Scientist: Our antibody Fv covers a patch of methionine and isoleucine side chains, bordered by acidic residues and a helix near the N-terminus. The target is a bacterial restriction alleviation protein of the Lar family.

Its sequence is: MEIYEMIDLQDCPRCFGPSILEEEDHSYYVMCMDCGCQSAPFSFKNDEDRLDAARRTAELWNTGKVIYTGRTE

The starting binder is: VH: QVQLQESGPGLVKPSETLSLTCTVSGFLSKYSYWHWVRQAPGKGLEWLGVIELSGTTDYNTPFTSRLTISVDTSKNQFSLKLSSVTAADTAVYYCARELRYIFDHWGQGTLVTVSS VL: EIVLTQSPDFQSVTPKEKVTITCRASQSISFFFHWYQQKPDQSPKLLIKHANKLVSGIPSRFSGSGSGTDFTLTINSLEAEDAATYYCQQSRDWPYTFGQGTKLEIK

Predicted complex (target, then binder):
């Protein structure tokens, strides 16, 4: 079962666009495909920590806690 | 992990039905979309259509009257039927998996030639 | 239907030079934009996803930029193995569409 299958994501808290779970540099974060805003990344050191990192960033996203890194226009 | 393989006749007569099957090794995730894409010799990529495990499909406009895509979850397969073929349907046919808006796995492709 | 127009159609390039390929969408597709590489007799291979995210296993000389309607694929310091046809693709709306392709050759 893949990590993305274990994580439920709400639509973007900023623009209601679709969101995806992404992995970069041993970290998980959530990204809006429309406006590009993102959740804070959480790092993992090994495969055992992957799910915890993904759940943490998804929790921020699903409660509206985002960091602005995308373009508004 | 996931691998896709196209199979079916390489030669089809004009006016007949082109029939291909994509066999998926690995898990058929409900979060994935299953696509057919083709490429005529020397030409670009052309999207044909998609199916999800529920059976819901969407077809590219030129093919809505001739194309049927189906899935058999018990066999880990999805299939393409294209009716009333002509020489213009000669192409390499690819099956592909979409996950989270990208085609992350492709089959190796199978050439289908429409000829008398 | 969303039309993707690539430029150039063809480019002959000296090794180690920088290559830029552009793709323009007929309407905004946000980050639903991807680049594929295809070598002769092979399936397309995903290079860049979501406009600017390098796929794991792809050399770092490849990069993507843009959002909305104007997108760019850049290859810094071209290698001989990069000779291929490159396609942009959008996944914003059905039908999914591809650019017409850009063929790169080595001088």
């Amino acid at each position: 079962m893949e990590i993305y299958e274990m994580i439920d994501l709400q639509d973007c808290p900023r623009c209601f666009g679709p969101s995806i779970l992404e992995e970069e540099d041993h970290s998980y974060y959530v990204m809006c495909m429309d406006c590009g805003c993102q959740s804070a990344p959480f790092s993992f050191k090994n495969d055992e920590d992957r799910l915890d990192a993904a759940r943490r960033t998804a929790e921020l996203w699903n409660t509206g806690k985002v960091i602005y890194t995308g373009r508004t226009e | 992990q996931v691998q896709l393989q196209e199979s079916g006749p390489g030669l089809v007569k004009p006016s007949e039905t082109l029939s291909l099957t994509c066999t998926v090794s690995g898990f058929l995730s409900k979060y994935s979309y299953w696509h057919w894409v083709r490429q005529a010799p020397g030409k670009g990529l052309e999207w044909l259509g998609v199916i999800e495990l529920s059976g819901t499909t969407d077809y590219n406009t030129p093919f809505t009257s001739r194309l049927t895509i189906s899935v058999d979850t018990s066999k880990n397969q999805f299939s393409l039927k294209l009716s009333s073929v002509t020489a213009a349907d000669t192409a390499v046919y690819y099956c592909a998996r979409e996950l989270r808006y990208i085609f992350d796995h492709w089959g190796q492709g199978t050439l289908v030639t429409v000829s008398s | 239907e969303i039309v993707l127009t690539q430029s150039p159609d063809f480019q002959s390039v000296t090794p180690k030079e920088k290559v830029t390929i552009t793709c323009r969408a007929s309407q905004s597709i946000s980050f639903f934009f991807h680049w594929y590489q295809q070598k002769p007799d092979q399936s397309p291979k995903l290079l860049i996803k979501h406009a600017n995210k390098l796929v794991s296993g792809i050399p770092s000389r490849f990069s993507g930029s843009g959002s909305g309607t104007d997108f760019t694929l850049t290859i810094n310091s071209l290698e001989a193995e990069d000779a291929a046809t490159y396609y942009c693709q959008q996944s914003r709306d059905w039908p999914y569409t591809f650019g017409q392709g850009t063929k790169l050759e080595i001088k």

How do they meet?

Colleague: All structures and binding effects here are predicted, not measured. Numbering is sequential along each chain; binder residues are marked VH or VL, and the rest are the target's. VH Tyr101 and VL Phe31, VL Phe32 and VL His50 surround Met33. VH loops reach Tyr4 and Glu5 in the helix, while basic VL side chains pair with Glu22, Glu24 and Asp34. Each trial modifies the baseline, the best design so far.

Scientist: Is predicted binding worse or better with VH Y33K?

Colleague: Better, and it becomes the baseline. Neither tyrosine nor lysine at this CDR-H1 position touches the target consistently, so contacts don't explain the gain.

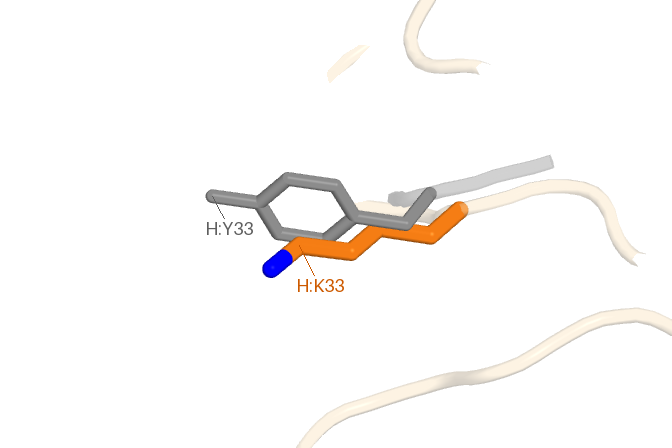
VH Y33K, with no target residue close enough to draw; close-ups show old side chains gray, new ones orange and target residues blue. Dashes in these pictures mark polar contacts in a single prediction; the discussion ignores those that don't recur across predictions.

Scientist: Does VH Y31H + VH Y101Q + VL F31T outperform the baseline?

Colleague: No, it is predicted to underperform badly. In the baseline, VH Tyr31 rests on Tyr4 and Glu5, VH Tyr101 on Ile20 and Met33, and VL Phe31 on Met31, Met33 and Gly36. The variant has no reliable placement. Lost hydrophobic coverage is a plausible cause, but no single mutation can be blamed.

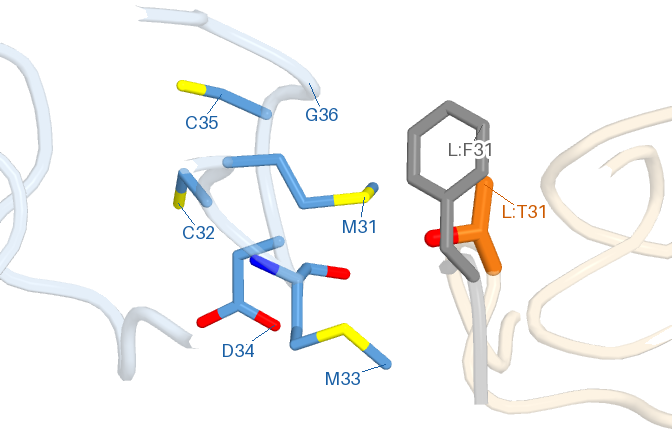
VL F31T, overlaid on the earlier pose, near target Met31, Met33 and Gly36.

Scientist: How does VL F32I + VL K53V rate: helps, hurts, or neutral?

Colleague: It hurts predicted binding greatly. The pair removes a ring lying against Pro18 and Met33 and an amine that hydrogen-bonds to Tyr29. Either loss could matter, and the new contacts are too uncertain to describe.

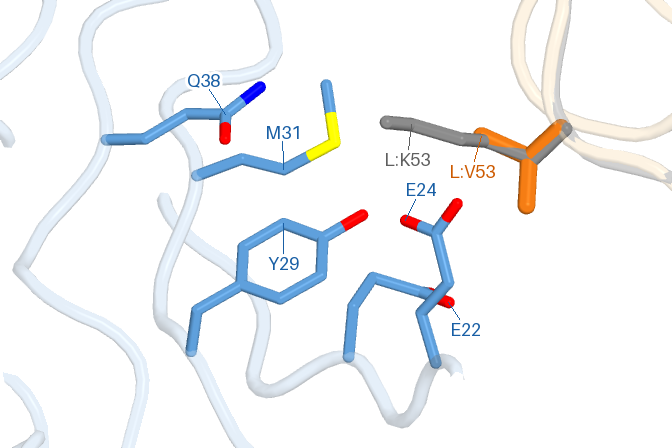
VL K53V, overlaid on the earlier pose, near target Glu22, Glu24 and Tyr29.

Scientist: Is binding worse or better with VL S30I + VL H50I?

Colleague: Far worse, as modelled. VL Ser30 hydrogen-bonds to Asp34, while VL His50 hydrogen-bonds to Glu22 and touches Ile20 and Met33. Isoleucine side chains cannot donate those bonds, which may be why no dependable pose emerges.

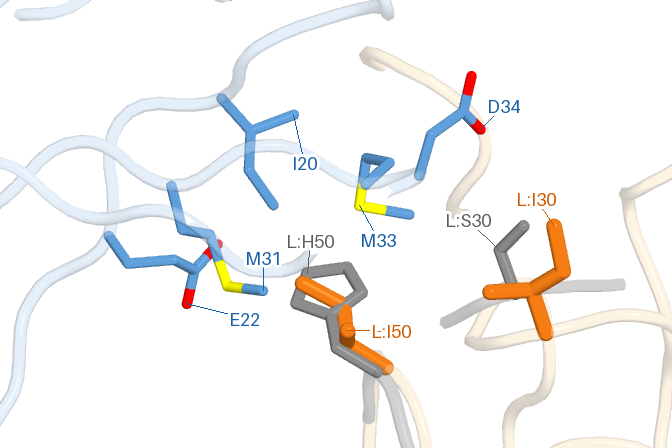
VL S30I + VL H50I with target Ile20, Glu22, Met33 and Asp34.

Scientist: Does VL F31W outperform the baseline?

Colleague: No, it underperforms in the prediction. Tryptophan keeps this CDR-L1 position's packing against Met31 and Met33 and its backbone hydrogen bond to Met33, but loses Gly36. The larger ring probably fits less neatly.

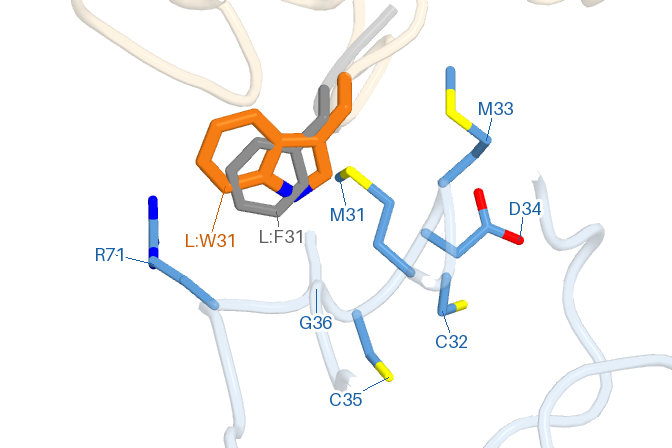
VL F31W with target Met31, Met33 and Gly36.

Scientist: Does VL K53I help, hurt, or make no difference?

Colleague: It is predicted to be neutral, so lysine stays. This CDR-L2 position trades a hydrogen bond to Tyr29 for packing against Glu22 and Glu24, apparently an even exchange.

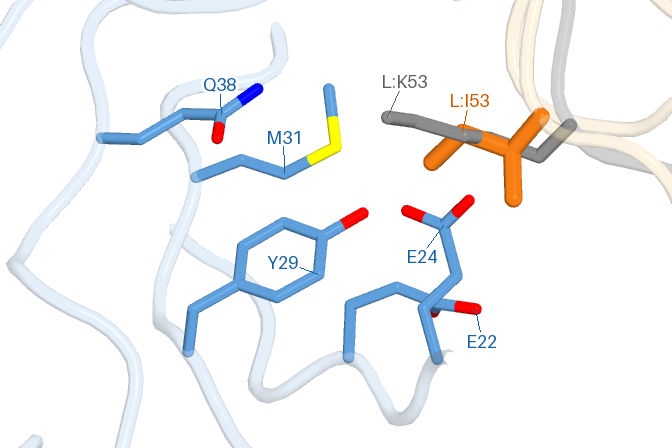
VL K53I with target Glu22, Glu24 and Tyr29.

Scientist: Is binding worse or better with VH R100W + VL F32Y?

Colleague: Predicted binding is better, and both carry forward. VH Trp100 keeps arginine's contacts with Tyr4, Ile20 and the Leu21 backbone, and adds packing against Leu21. VL Tyr32 stays on Met33, leaves Pro18 and hydrogen-bonds to Asp34, a natural partner for its hydroxyl. Elsewhere, VL Ser30 loses its Asp34 bond, VH Tyr101 gains Pro18 and VH Phe27 gains Glu5. Either mutation could supply the benefit.

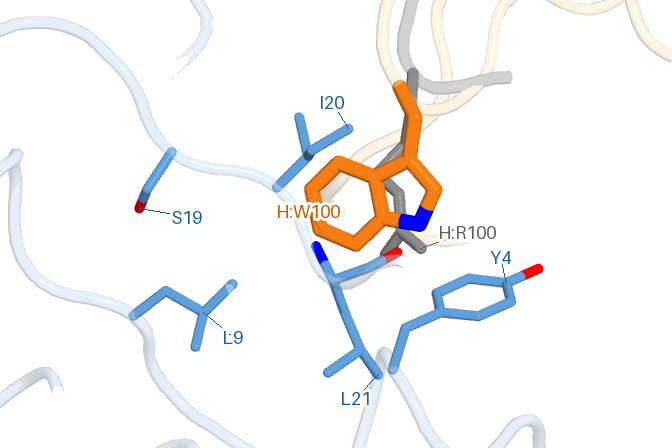
VH R100W with target Tyr4, Ile20 and Leu21.

Scientist: Does VH L99M outperform that baseline?

Colleague: No, its computed binding is weaker. Both side chains meet Tyr4 from CDR-H3, but neighboring VH Trp100 loses its packing and hydrogen bond with Leu21, and VL His50 loses Met31. Branched leucine may position the loop better than flexible methionine.

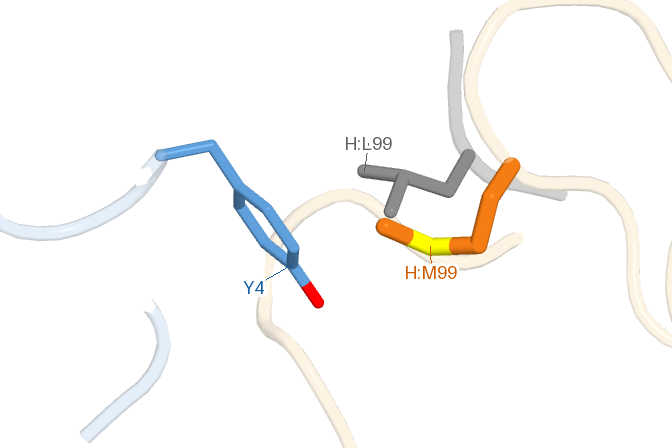
VH L99M with target Tyr4.

Scientist: How would you rate VH S29Y?

Colleague: It hurts severely in the prediction. Serine touches Tyr4 and hydrogen-bonds to Glu5; tyrosine touches both but makes no such bond. VH Tyr31 also loses Tyr4, and VL His50 loses Met31. A bulky ring may crowd CDR-H1 against the helix.

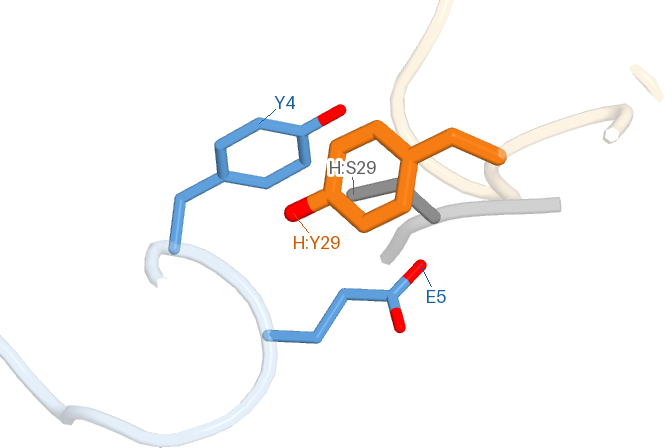
VH S29Y with target Tyr4 and Glu5.

Scientist: Is binding worse or better with VH S54G + VH W100R + VL F31R?

Colleague: Far worse by prediction, with no trustworthy pose. VH Ser54 has no stable target contact to lose, and arginine at VH 100 is accommodated in earlier baselines. That casts suspicion on putting a charge where VL Phe31 covers Met31 and Met33, though this trial doesn't isolate it.

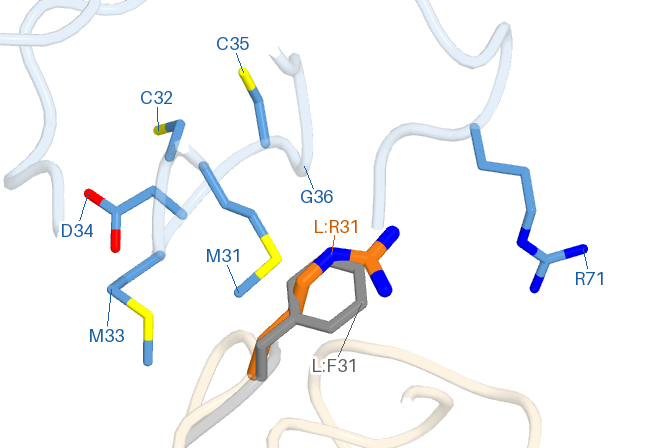
VL F31R with target Met31, Met33 and Gly36.

Scientist: Does VH S29N + VH W100V outperform the baseline?

Colleague: No, it is expected to underperform by a wide margin. VH Asn29 hydrogen-bonds to both Tyr4 and Glu5, but VH Val100 retains only Ile20, losing Tyr4 and Leu21. Packing elsewhere on Glu5, Pro18 and Met31 also disappears. Valine may be too short to span helix and strand, although asparagine could share the blame.

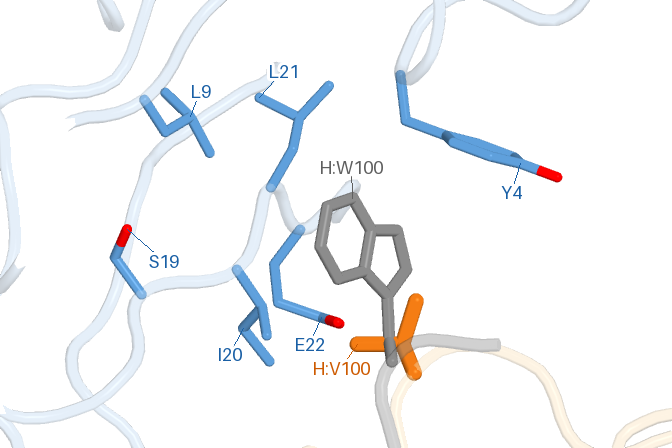
VH W100V with target Tyr4, Ile20 and Leu21.

Scientist: Is VH L99W helpful, harmful, or neutral?

Colleague: Very harmful to modelled binding. Tryptophan touches Tyr4 as leucine does, while VL His50 loses Met31. The extra bulk may shift the binder, but these contacts hardly explain so large a drop.

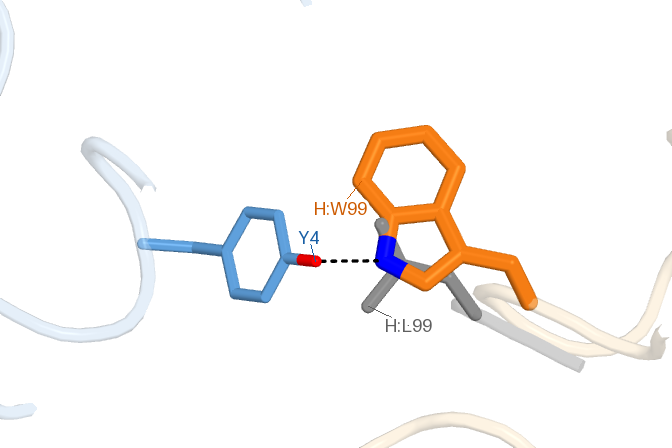
VH L99W with target Tyr4.

Scientist: Is binding worse or better with VH S29G + VH Y31K + VH W100R?

Colleague: Better, as predicted by the modelling, and all three enter the baseline. VH Gly29 gives up serine's hydrogen bond and only grazes Glu5. VH Lys31 loses tyrosine's Tyr4 contact but keeps a bond to the Ile7 backbone, adding a salt bridge to Asp8 plus packing and a backbone hydrogen bond with Glu5.

VH Arg100 trades Leu21 packing for a salt bridge to Glu22. VH Arg97 also pairs with Glu2, though VL His50 loses Met31. Together, the mutations probably match the acidic border better, with glycine perhaps letting the loop settle.

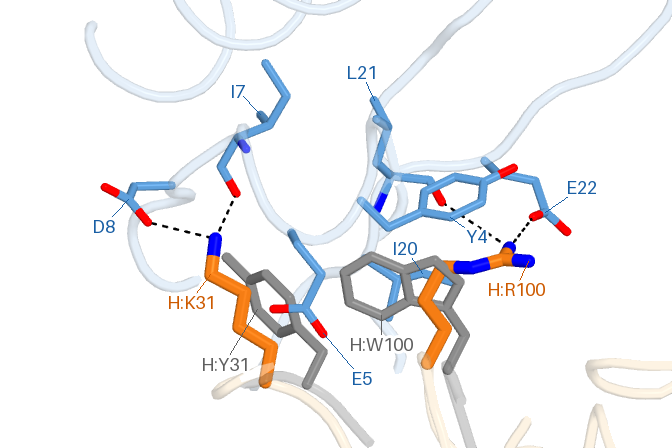
VH Y31K + VH W100R with target Glu5, Ile7, Asp8, Leu21 and Glu22.

Scientist: Does VH G29H + VH R100W outperform this baseline?

Colleague: No, its predicted binding falls far short. VH His29 only brushes Tyr4 and Glu5, and VH Trp100 lacks arginine's bonds to Leu21 and Glu22. VH Lys31 also loses its hold on Glu5 and Ile7. Since an earlier baseline tolerates this tryptophan, I suspect histidine disturbs CDR-H1, but the effects aren't separated.

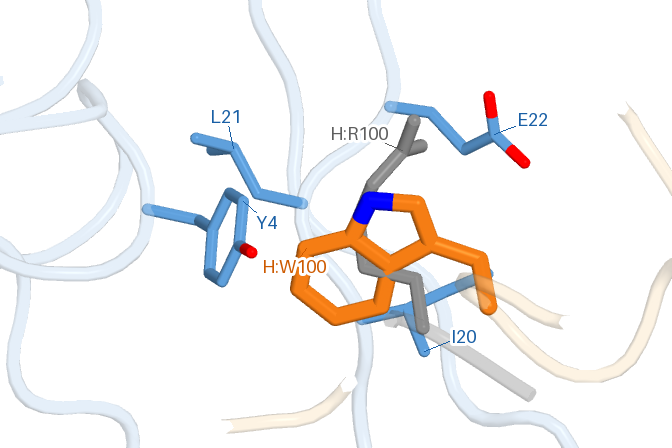
VH R100W with target Tyr4, Ile20, Leu21 and Glu22.

Scientist: How does VL F31L + VL Y32F rate?

Colleague: Neutral in the prediction, so neither is kept. VL Leu31 holds Met31 and Met33 but loses Gly36, and VL Phe32 trades Asp34 for Pro18. VL His50 loses its bond to Glu22, while VL Ser30 and VL Arg92 form bonds to Asp34, possibly compensating.

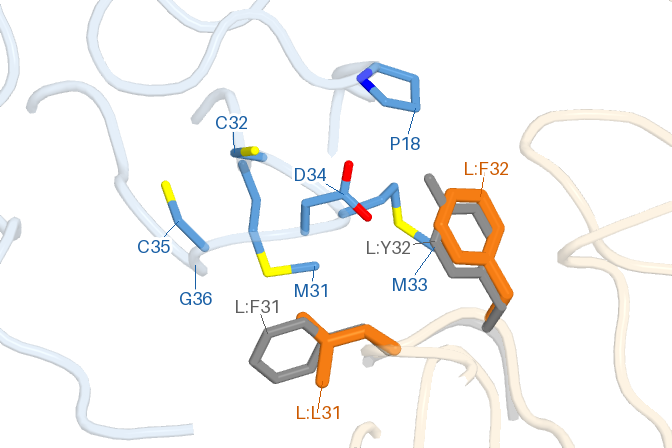
VL F31L + VL Y32F with target Pro18, Met31, Met33 and Asp34.

Scientist: Is binding worse or better with VL Y32W?

Colleague: Worse, as computed. Tryptophan retains Met33 and a hydrogen bond to Asp34, but its packing shifts from Asp34 to Pro18, and VH Arg100 loses Ile20. The bigger ring may unsettle the surrounding fit.

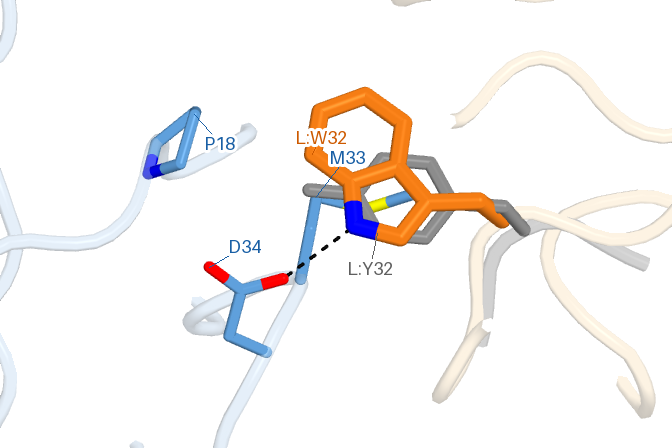
VL Y32W with target Pro18, Met33 and Asp34.

Scientist: Does VH R100K + VL S30K outperform the baseline?

Colleague: No, they are predicted to perform alike, and the baseline stands. VH Lys100 keeps Tyr4, Ile20 and Leu21 but loses the Glu22 salt bridge, while VL Lys30 adds one to Asp34. Bridges to Asp8 and Glu24 also vanish, and VH Asp104 comes near like-charged Glu2. The gains and losses seem to cancel.

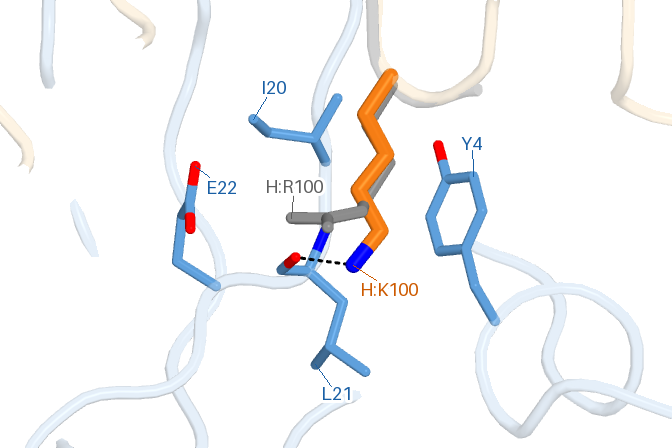
VH R100K with target Tyr4, Ile20, Leu21 and Glu22.

Scientist: Which design ranks highest overall?

Colleague: The one carrying VH S29G + VH Y31K + VH Y33K + VL F32Y, with VH 100 back at its starting arginine. It has a confidently modelled interface and is predicted to bind far better than the start.

Its sequence is: VH: QVQLQESGPGLVKPSETLSLTCTVSGFLGKKSKWHWVRQAPGKGLEWLGVIELSGTTDYNTPFTSRLTISVDTSKNQFSLKLSSVTAADTAVYYCARELRYIFDHWGQGTLVTVSS VL: EIVLTQSPDFQSVTPKEKVTITCRASQSISFYFHWYQQKPDQSPKLLIKHANKLVSGIPSRFSGSGSGTDFTLTINSLEAEDAATYYCQQSRDWPYTFGQGTKLEIK

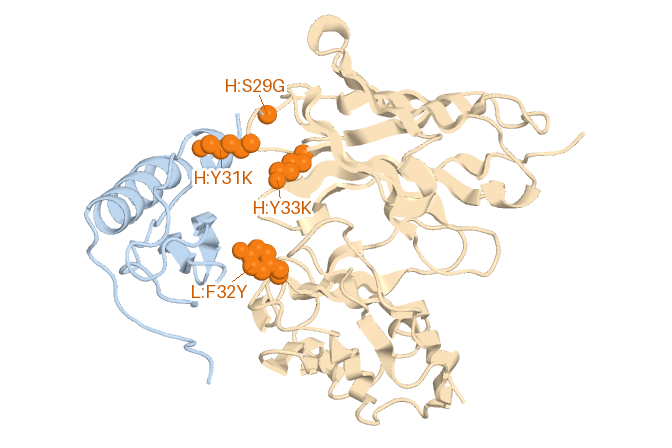
The whole final complex, with the target pale blue, the binder pale orange and side chains that differ from the start as orange spheres.

Scientist: What does this target want from a binder?

Colleague: The predictions favor hydrophobic cover over Ile20, Met31 and Met33, supplied by VH Tyr101, VL Phe31, VL Tyr32 and VL His50. The last two also offer hydrogen bonds to neighboring acids. Leucine at VL 31 with phenylalanine at VL 32 serves about equally well.

Around that patch, they favor positive charge: VH Lys31 at Asp8, VH Arg97 at Glu2, and VH Arg100 and VL Lys49 at Glu22. VH 100 seems to need a long side chain that can donate a hydrogen bond, whereas VL 53 tolerates isoleucine. Beside the helix, they favor a small residue at VH 29 and leucine at VH 99. Lysine is preferred to tyrosine at VH 33, for reasons the contacts don't reveal.

They argue against bulk at VH 29, methionine or tryptophan at VH 99, and tryptophan at VL 31 or VL 32. On the evidence of combined mutations only, they also discourage replacing the central rings with small polar or charged side chains.